Q: The target is a thioredoxin family protein from Bacteroidota: MVSAKKVIAVRGMTYTEYRQVLDELFAHHKTTGDNHSEAMLHYTKMNIARMRRLDKTIKMLPETEEAIKAVDRPLRWITLTEGWCGDAAQIIPILEKMAALNPEISHELILRDEHPDIMDQFLTNGARAIPLTIILDAETDQVLGHWGPRPAVAQHLVMAAKAEASAATVAEDRKAIMDVAKFEAQKWYTKDKGRAVQEEFVAVLQAALTHKVSY

The starting binder is a nanobody: QVQLVESGGGLVQAGDSLTLSCAASGRTSSIFSMGWFRQHPGKEREFVASILAFTSITYYADSVKGRFTISRDDVKNMVYLQMNSLKPEDTAVYYCAARDGPGDPYDPESYDYWGQGTQVTVSS

Modelled complex:
Amino acid sequence: MVSAKKVIAVRGMTYTEYRQVLDELFAHHKTTGDNHSEAMLHYTKMNIARMRRLDKTIKMLPETEEAIKAVDRPLRWITLTEGWCGDAAQIIPILEKMAALNPEISHELILRDEHPDIMDQFLTNGARAIPLTIILDAETDQVLGHWGPRPAVAQHLVMAAKAEASAATVAEDRKAIMDVAKFEAQKWYTKDKGRAVQEEFVAVLQAALTHKVSY
Amino acid sequence: QVQLVESGGGLVQAGDSLTLSCAASGRTSSIFSMGWFRQHPGKEREFVASILAFTSITYYADSVKGRFTISRDDVKNMVYLQMNSLKPEDTAVYYCAARDGPGDPYDPESYDYWGQGTQVTVSS
């Protein structure tokens, strides 16, 4: 559990604003952050398509609908993201659809590279891993919990690939190993149809709502 | 409806610096981007710089990159253009502009609201 005394005071983009920003940037050969290489533009193009598909096709589990609709206090969910991040593209539309089930919940997006002081409070094994979603009390901005960067299966795929890549002595081999892992993770997200994201986030949300604030 | 008021123009020498300000009022929550255009005598308005309302993402014309910096203060609904290393070629009327949605940041037709303009004159 994240410390109950942390407060995060930041304003984010709505999902609509985030999507509009990405579409405009890409139309002008840019993505979020400082790196506008052809590779990062390629990732951003794929991610725009992924999010568009998920907007149309993702389905909420009955258990998800029940759990989210039962929330009876105002919450803010803040997700750290970047346009080139493939895991973010698979996760954010699902979280947005979950938040939309309950008017007590808002979901906002901020860019990781513009908010290092927030990102560095929620490191994953010392790294600035995204996406990362922070659950806040909407009246106090107190941190109640967080989740990310990936559902357990996808996280295992990435970590196994990083271990294999660290043993490789040639940079091209390390890149190839990581590229395969990225492709396999994307394939897994498609097959899972958003189930693990929903189940894991609901579990974190429910845990966050049952813990007492420690003074 | 959004109203834009520029300030900070004037007469300066080549090599000097100048800061332009743009105050936005009215329905400012609808603003997606604010920026600056300039109009040289007898020419069409040309793009200078713009900034998105909820990020630090900016666009610059090639002719001003490295010399001009756009910034914003969302609390005050202000956008600033810091102009350094001014050249006689920078002499123009500078217009603040705003747009309510995504579009072409370089195209003045994408912008929904305009200020009256402020004169910048750079003498050699």

Where do the two meet?

A: The structures and outcomes here are all computed predictions, with no binding measurements behind them. Residues are numbered sequentially along each chain, without an antibody scheme.

The site centres on a helical face of the target, from Glu17 to His28. In the binder's CDR2, Leu52 rests on target Val21, Phe54 on Met13 and Glu17, and Thr55 on Met13 and Leu111. Binder Tyr59 and CDR3 gather around target Glu24 and His28, while Phe32 of CDR1 lies against Gln20 and Val21. This design is the first baseline, and any variant that ranks higher replaces it.

Q: What does changing binder Ala53 to Ser, in CDR2, do?

A: The ranking is about the same, so Ala53 stays. Neither side chain keeps a steady contact with the target. Neighbouring Phe54 gains a contact with target Arg11, to no evident benefit.

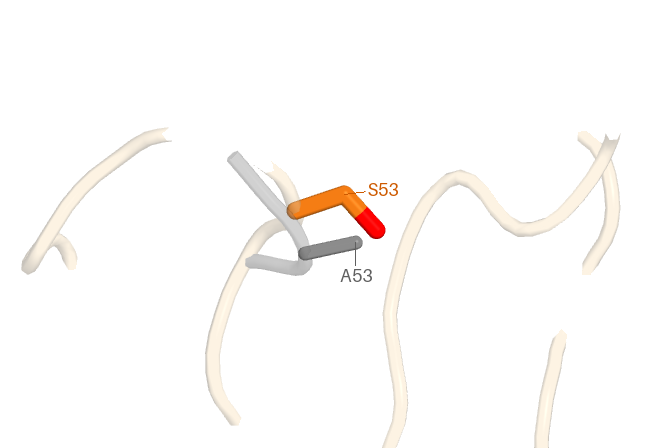
Ala53 to Ser, with the old side chain gray and the new one orange; target residues, otherwise blue, are too distant to be drawn. In every panel, a dashed line is a polar contact in that particular model; the text counts only contacts that most of the models share.

Q: And Tyr59 to Asn, further along CDR2?

A: That variant ranks lower. Tyrosine hydrogen-bonds to target Glu24 and lies against Glu24, His28 and Lys30. Asparagine offers only a hydrogen bond to Lys30, which probably cannot make up for the ring's reach and surface.

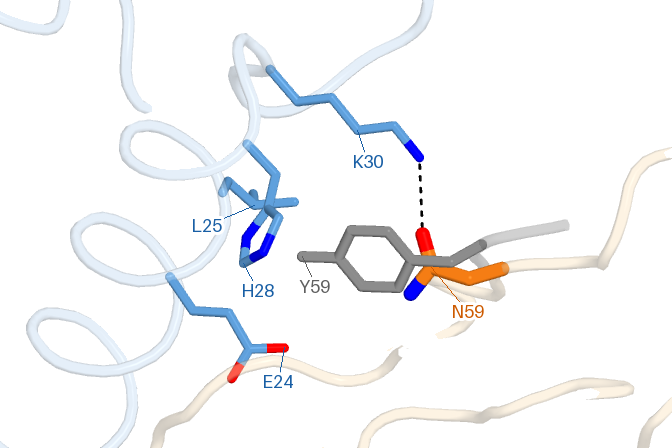
Tyr59 to Asn, with target Glu24, Leu25, His28 and Lys30.

Q: What about Arg99 to Asn, in CDR3?

A: It is predicted to impair binding severely. Arginine forms a salt bridge with target Glu24, and with asparagine the nanobody can no longer be placed reliably. The likely cause is that a short, neutral amide cannot replace that charge pair.

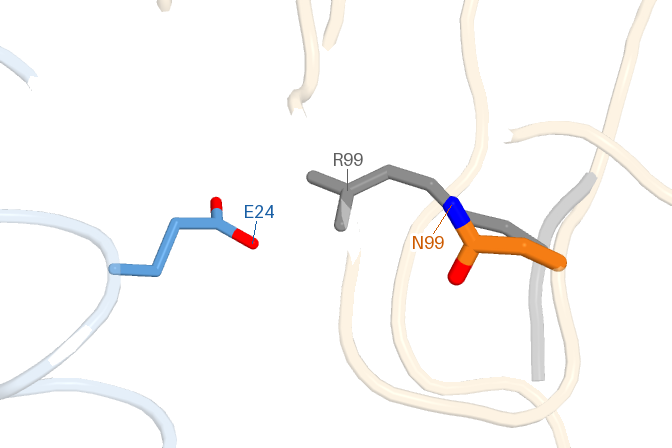
Arg99 to Asn near target Glu24, with the variant laid onto the baseline's pose.

Q: How does Leu52 to Phe, in CDR2, fare?

A: It ranks higher, and Phe52 joins the baseline. Leucine touches only target Val21, whereas phenylalanine extends to Glu24 and Leu25 as well. The broad ring seems to cover this stretch of helix more fully. Elsewhere, binder Ile57 now meets target Thr32, and binder Pro105 meets Glu24.

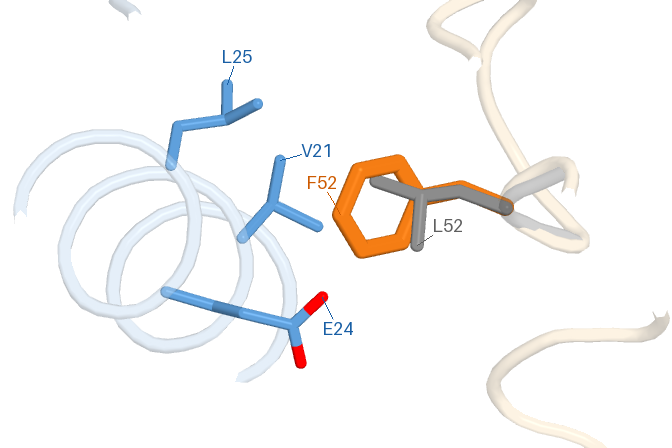
Leu52 to Phe, with target Val21, Glu24 and Leu25.

Q: What happens with Thr55 to Ser, in the same loop?

A: The variant ranks lower than the new baseline. Threonine nestles against target Met13 and Leu111, while serine only grazes Leu111 and Glu114. Serine keeps the hydroxyl but lacks the methyl group, which suggests that the methyl supplies useful nonpolar contact.

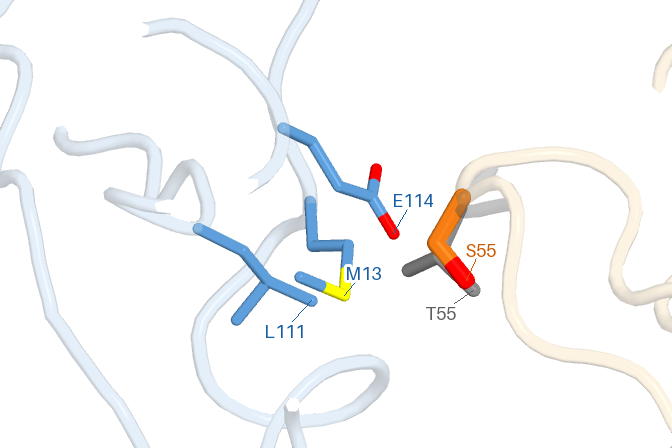
Thr55 to Ser, with target Met13, Leu111 and Glu114.

Q: And next door, Phe54 to Asn?

A: Predicted binding is essentially unchanged, and the baseline keeps Phe54. There the ring lies against target Met13, Glu17 and Val21. Asparagine still touches Met13 and makes a hydrogen bond to Glu17, so a polar interaction may be offsetting the lost packing.

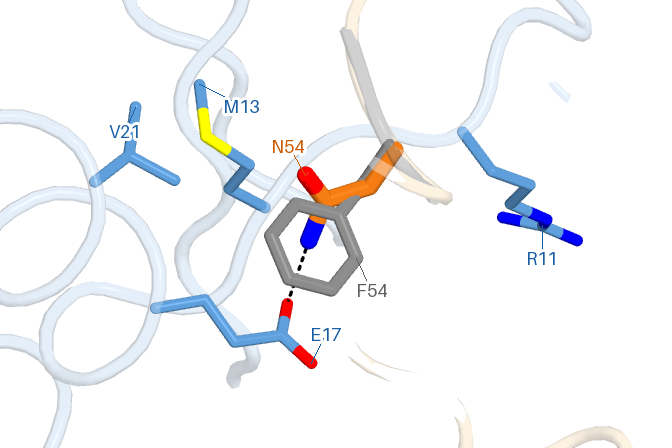
Phe54 to Asn, with target Arg11, Met13, Glu17 and Val21.

Q: What does Thr55 to Lys do?

A: It ranks far lower. In place of threonine's contacts with target Met13 and Leu111, there is no dependable binding arrangement to inspect. A long, charged side chain is plausibly a poor match for those nonpolar neighbours.

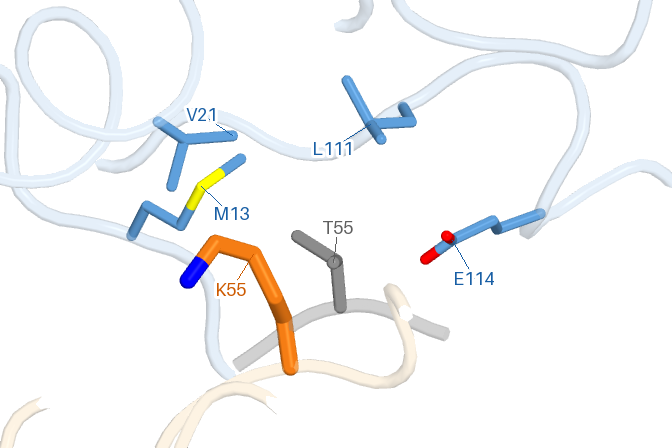
Thr55 to Lys, with target Met13, Val21, Leu111 and Glu114.

Q: How about Phe52 to Val?

A: This substitution is predicted to impair binding greatly. Phenylalanine covers target Val21, Glu24 and Leu25, but valine merely brushes Val21 and Glu24. Binder Phe54 also loses Met13 and Glu17, and Thr55 loses Leu111, although the backbone of binder Thr58 gains a hydrogen bond to target Lys30. Bulk at position 52 appears to help seat the rest of the loop.

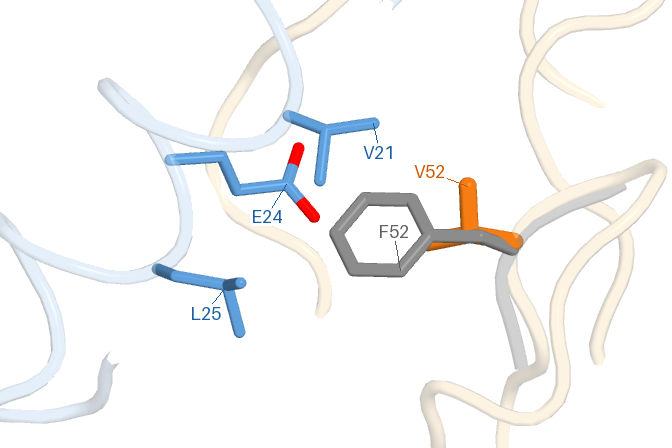
Phe52 to Val, with target Val21, Glu24 and Leu25.

Q: And Phe54 to Lys?

A: It is predicted to improve binding, so the baseline now carries Lys54 along with Phe52. Lysine gives up the ring's contact with target Val21 but still lies along Met13 and Glu17, and it adds a salt bridge to Glu17. Its hydrocarbon stem probably does much of the ring's work, while its charged tip complements the acid.

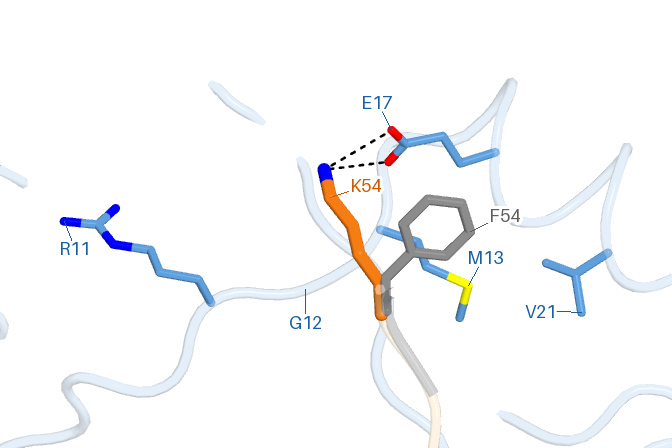
Phe54 to Lys, with target Arg11, Gly12, Met13, Glu17 and Val21.

Q: Back in CDR3, what comes of Arg99 to Leu?

A: The variant ranks much lower. Leucine cannot form arginine's salt bridge to target Glu24, and the nanobody's position becomes uncertain. With both a polar and a nonpolar replacement faring badly, arginine's charge, its length or both seem to matter.

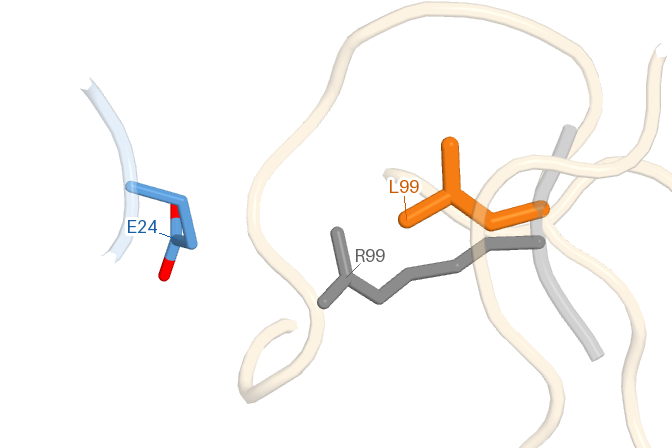
Arg99 to Leu, with target Glu24.

Q: What about Lys54 to Ile?

A: A large impairment of binding is predicted. Lysine touches target Met13 and pairs with Glu17, whereas the isoleucine variant has no trustworthy placement. Lost charge is unlikely to be the whole explanation, since uncharged phenylalanine and asparagine both dock. Isoleucine's branching close to the backbone may suit the loop poorly, but the contacts cannot settle that.

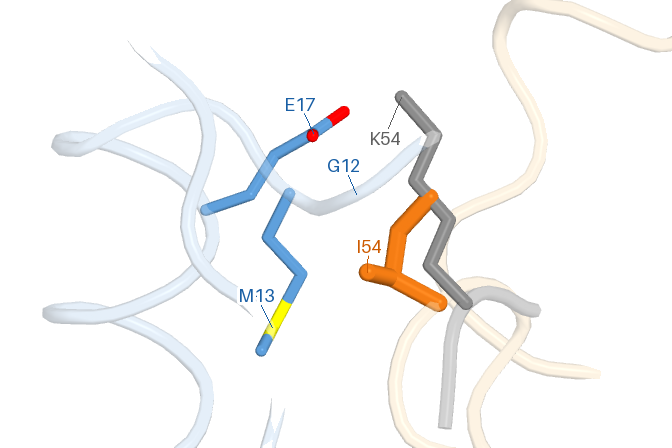
Lys54 to Ile near target Gly12, Met13 and Glu17, with the variant laid onto the baseline's pose.

Q: How does Ser56 to His, in CDR2, compare?

A: It ranks about level with the baseline, which keeps serine. Both residues touch target Glu114 and hydrogen-bond to it through the backbone. Such a bond needs no particular side chain, which may explain the tolerance.

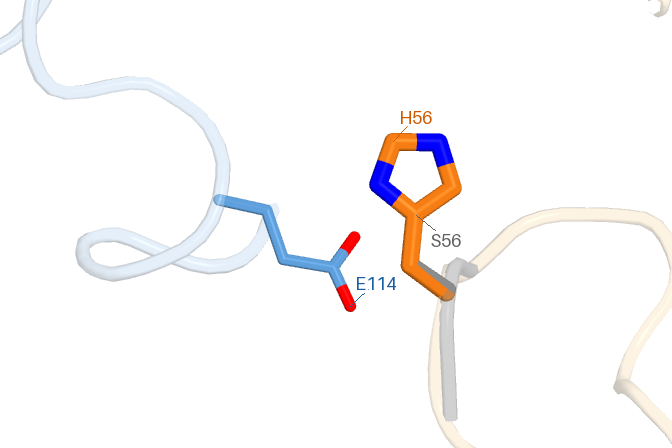
Ser56 to His, with target Glu114.

Q: And Thr55 to Arg?

A: That one ranks far lower. Arginine keeps contact with target Met13 and reaches Glu114, but it forms no salt bridge and leaves Leu111. Binder Ile57 also comes away from target Thr32. As with lysine, the side chain may be too long to settle where threonine does.

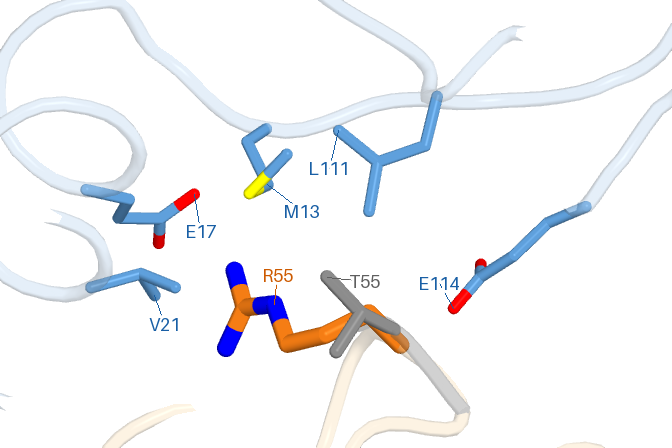
Thr55 to Arg, with target Met13, Glu17, Val21, Leu111 and Glu114.

Q: What happens with Thr55 to Gly?

A: Glycine is predicted to impair binding sharply. It has no side chain to set against target Met13 and Leu111, and no clear docking emerges. Lost packing and a more flexible backbone could both contribute.

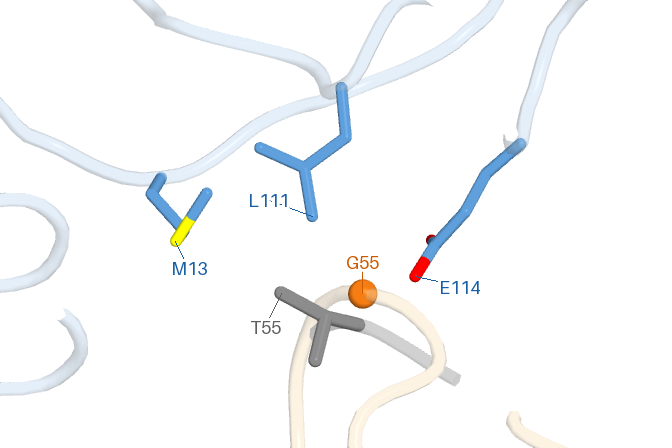
Thr55 to Gly near target Met13, Leu111 and Glu114, with the variant laid onto the baseline's pose.

Q: What does Lys54 to Gln do?

A: It ranks lower. Glutamine stays against target Met13 but loses both the packing and the salt bridge with Glu17. Because it is fairly long yet neutral, the result supports the idea that lysine's charge contributes.

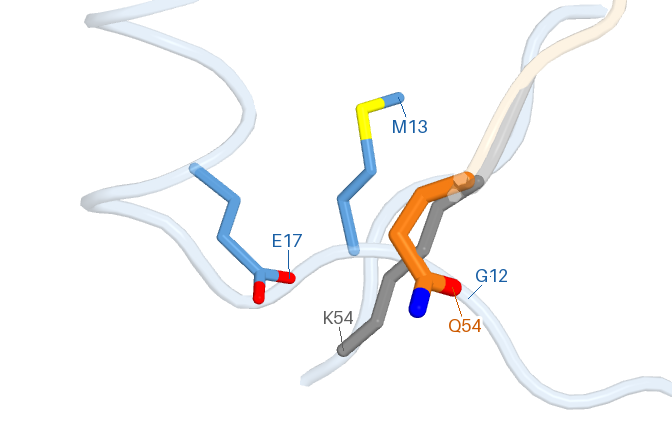
Lys54 to Gln, with target Gly12, Met13 and Glu17.

Q: How about Thr58 to Asp, in CDR2?

A: The ranking hardly moves, and Thr58 stays. Either residue makes only glancing contact with target Lys30. Aspartate could in principle pair with that lysine, but no salt bridge appears.

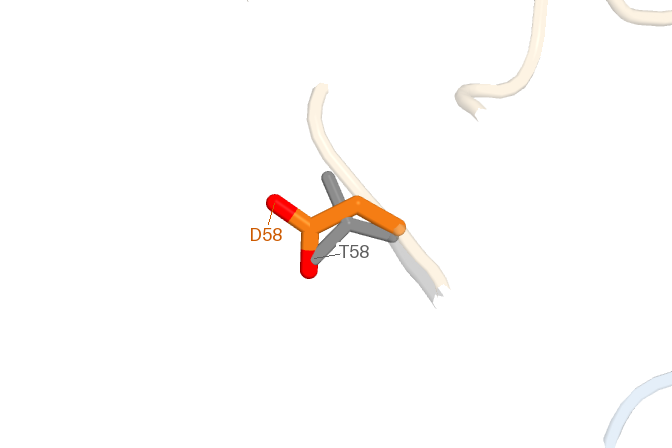
Thr58 to Asp, with no target residue near enough to be drawn.

Q: And Tyr59 to Leu?

A: The substitution is predicted to impair binding heavily. In the baseline, tyrosine hydrogen-bonds to target Glu24 and rests on Leu25, His28 and Lys30. Leucine retains only Lys30, and the backbone of binder Gly103 loses its own hydrogen bond to Glu24. Taken with the asparagine variant, this suggests that the site favors a long aromatic side chain with a polar tip.

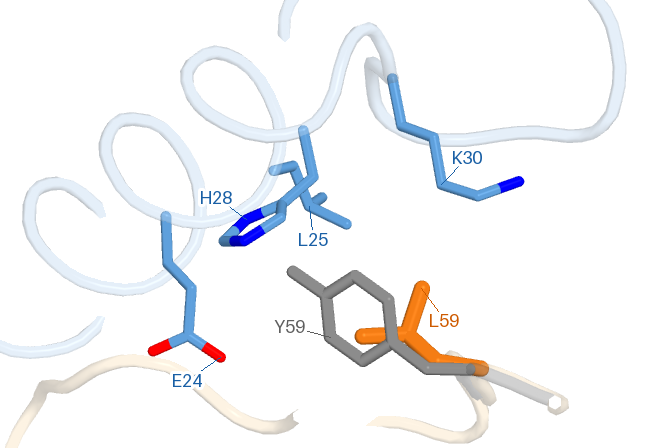
Tyr59 to Leu, with target Glu24, Leu25, His28 and Lys30.

Q: Which design ranks highest overall?

A: The one carrying Leu52 to Phe and Phe54 to Lys. It ranks far higher than the start, and its interface is predicted with confidence. Its sequence is: QVQLVESGGGLVQAGDSLTLSCAASGRTSSIFSMGWFRQHPGKEREFVASIFAKTSITYYADSVKGRFTISRDDVKNMVYLQMNSLKPEDTAVYYCAARDGPGDPYDPESYDYWGQGTQVTVSS

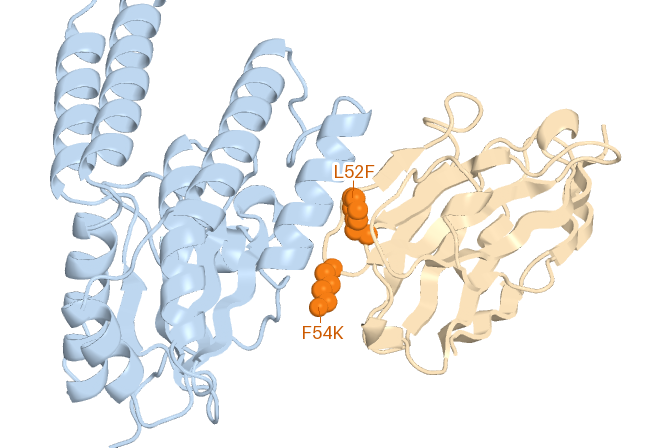
The whole final complex, with the target pale blue, the binder pale orange and the substituted side chains, Phe52 and Lys54, as orange spheres.

Q: What does this target want from a binder?

A: The predictions favor a binder that surrounds target Glu24 with a salt bridge from Arg99 and hydrogen bonds from Tyr59 and the Gly103 backbone. They also favor a large hydrophobic ring at binder position 52, over target Val21 and Leu25, and a long, positive side chain at 54, beside Met13 and Glu17. At 55 they prefer threonine, compact but able to reach target Met13 and Leu111. Binder Phe32, Ile57, Pro102 and Asp104 through Tyr106 also line the interface, though no variant tests them.

Positions 53, 56 and 58 each accept the substitution tried, without gain. The changes to avoid, on these predictions, are shrinking residue 52, putting isoleucine or glutamine in place of Lys54, making residue 55 either smaller or long and charged, and trading Arg99 or Tyr59 for shorter side chains that give up their bonds to target Glu24.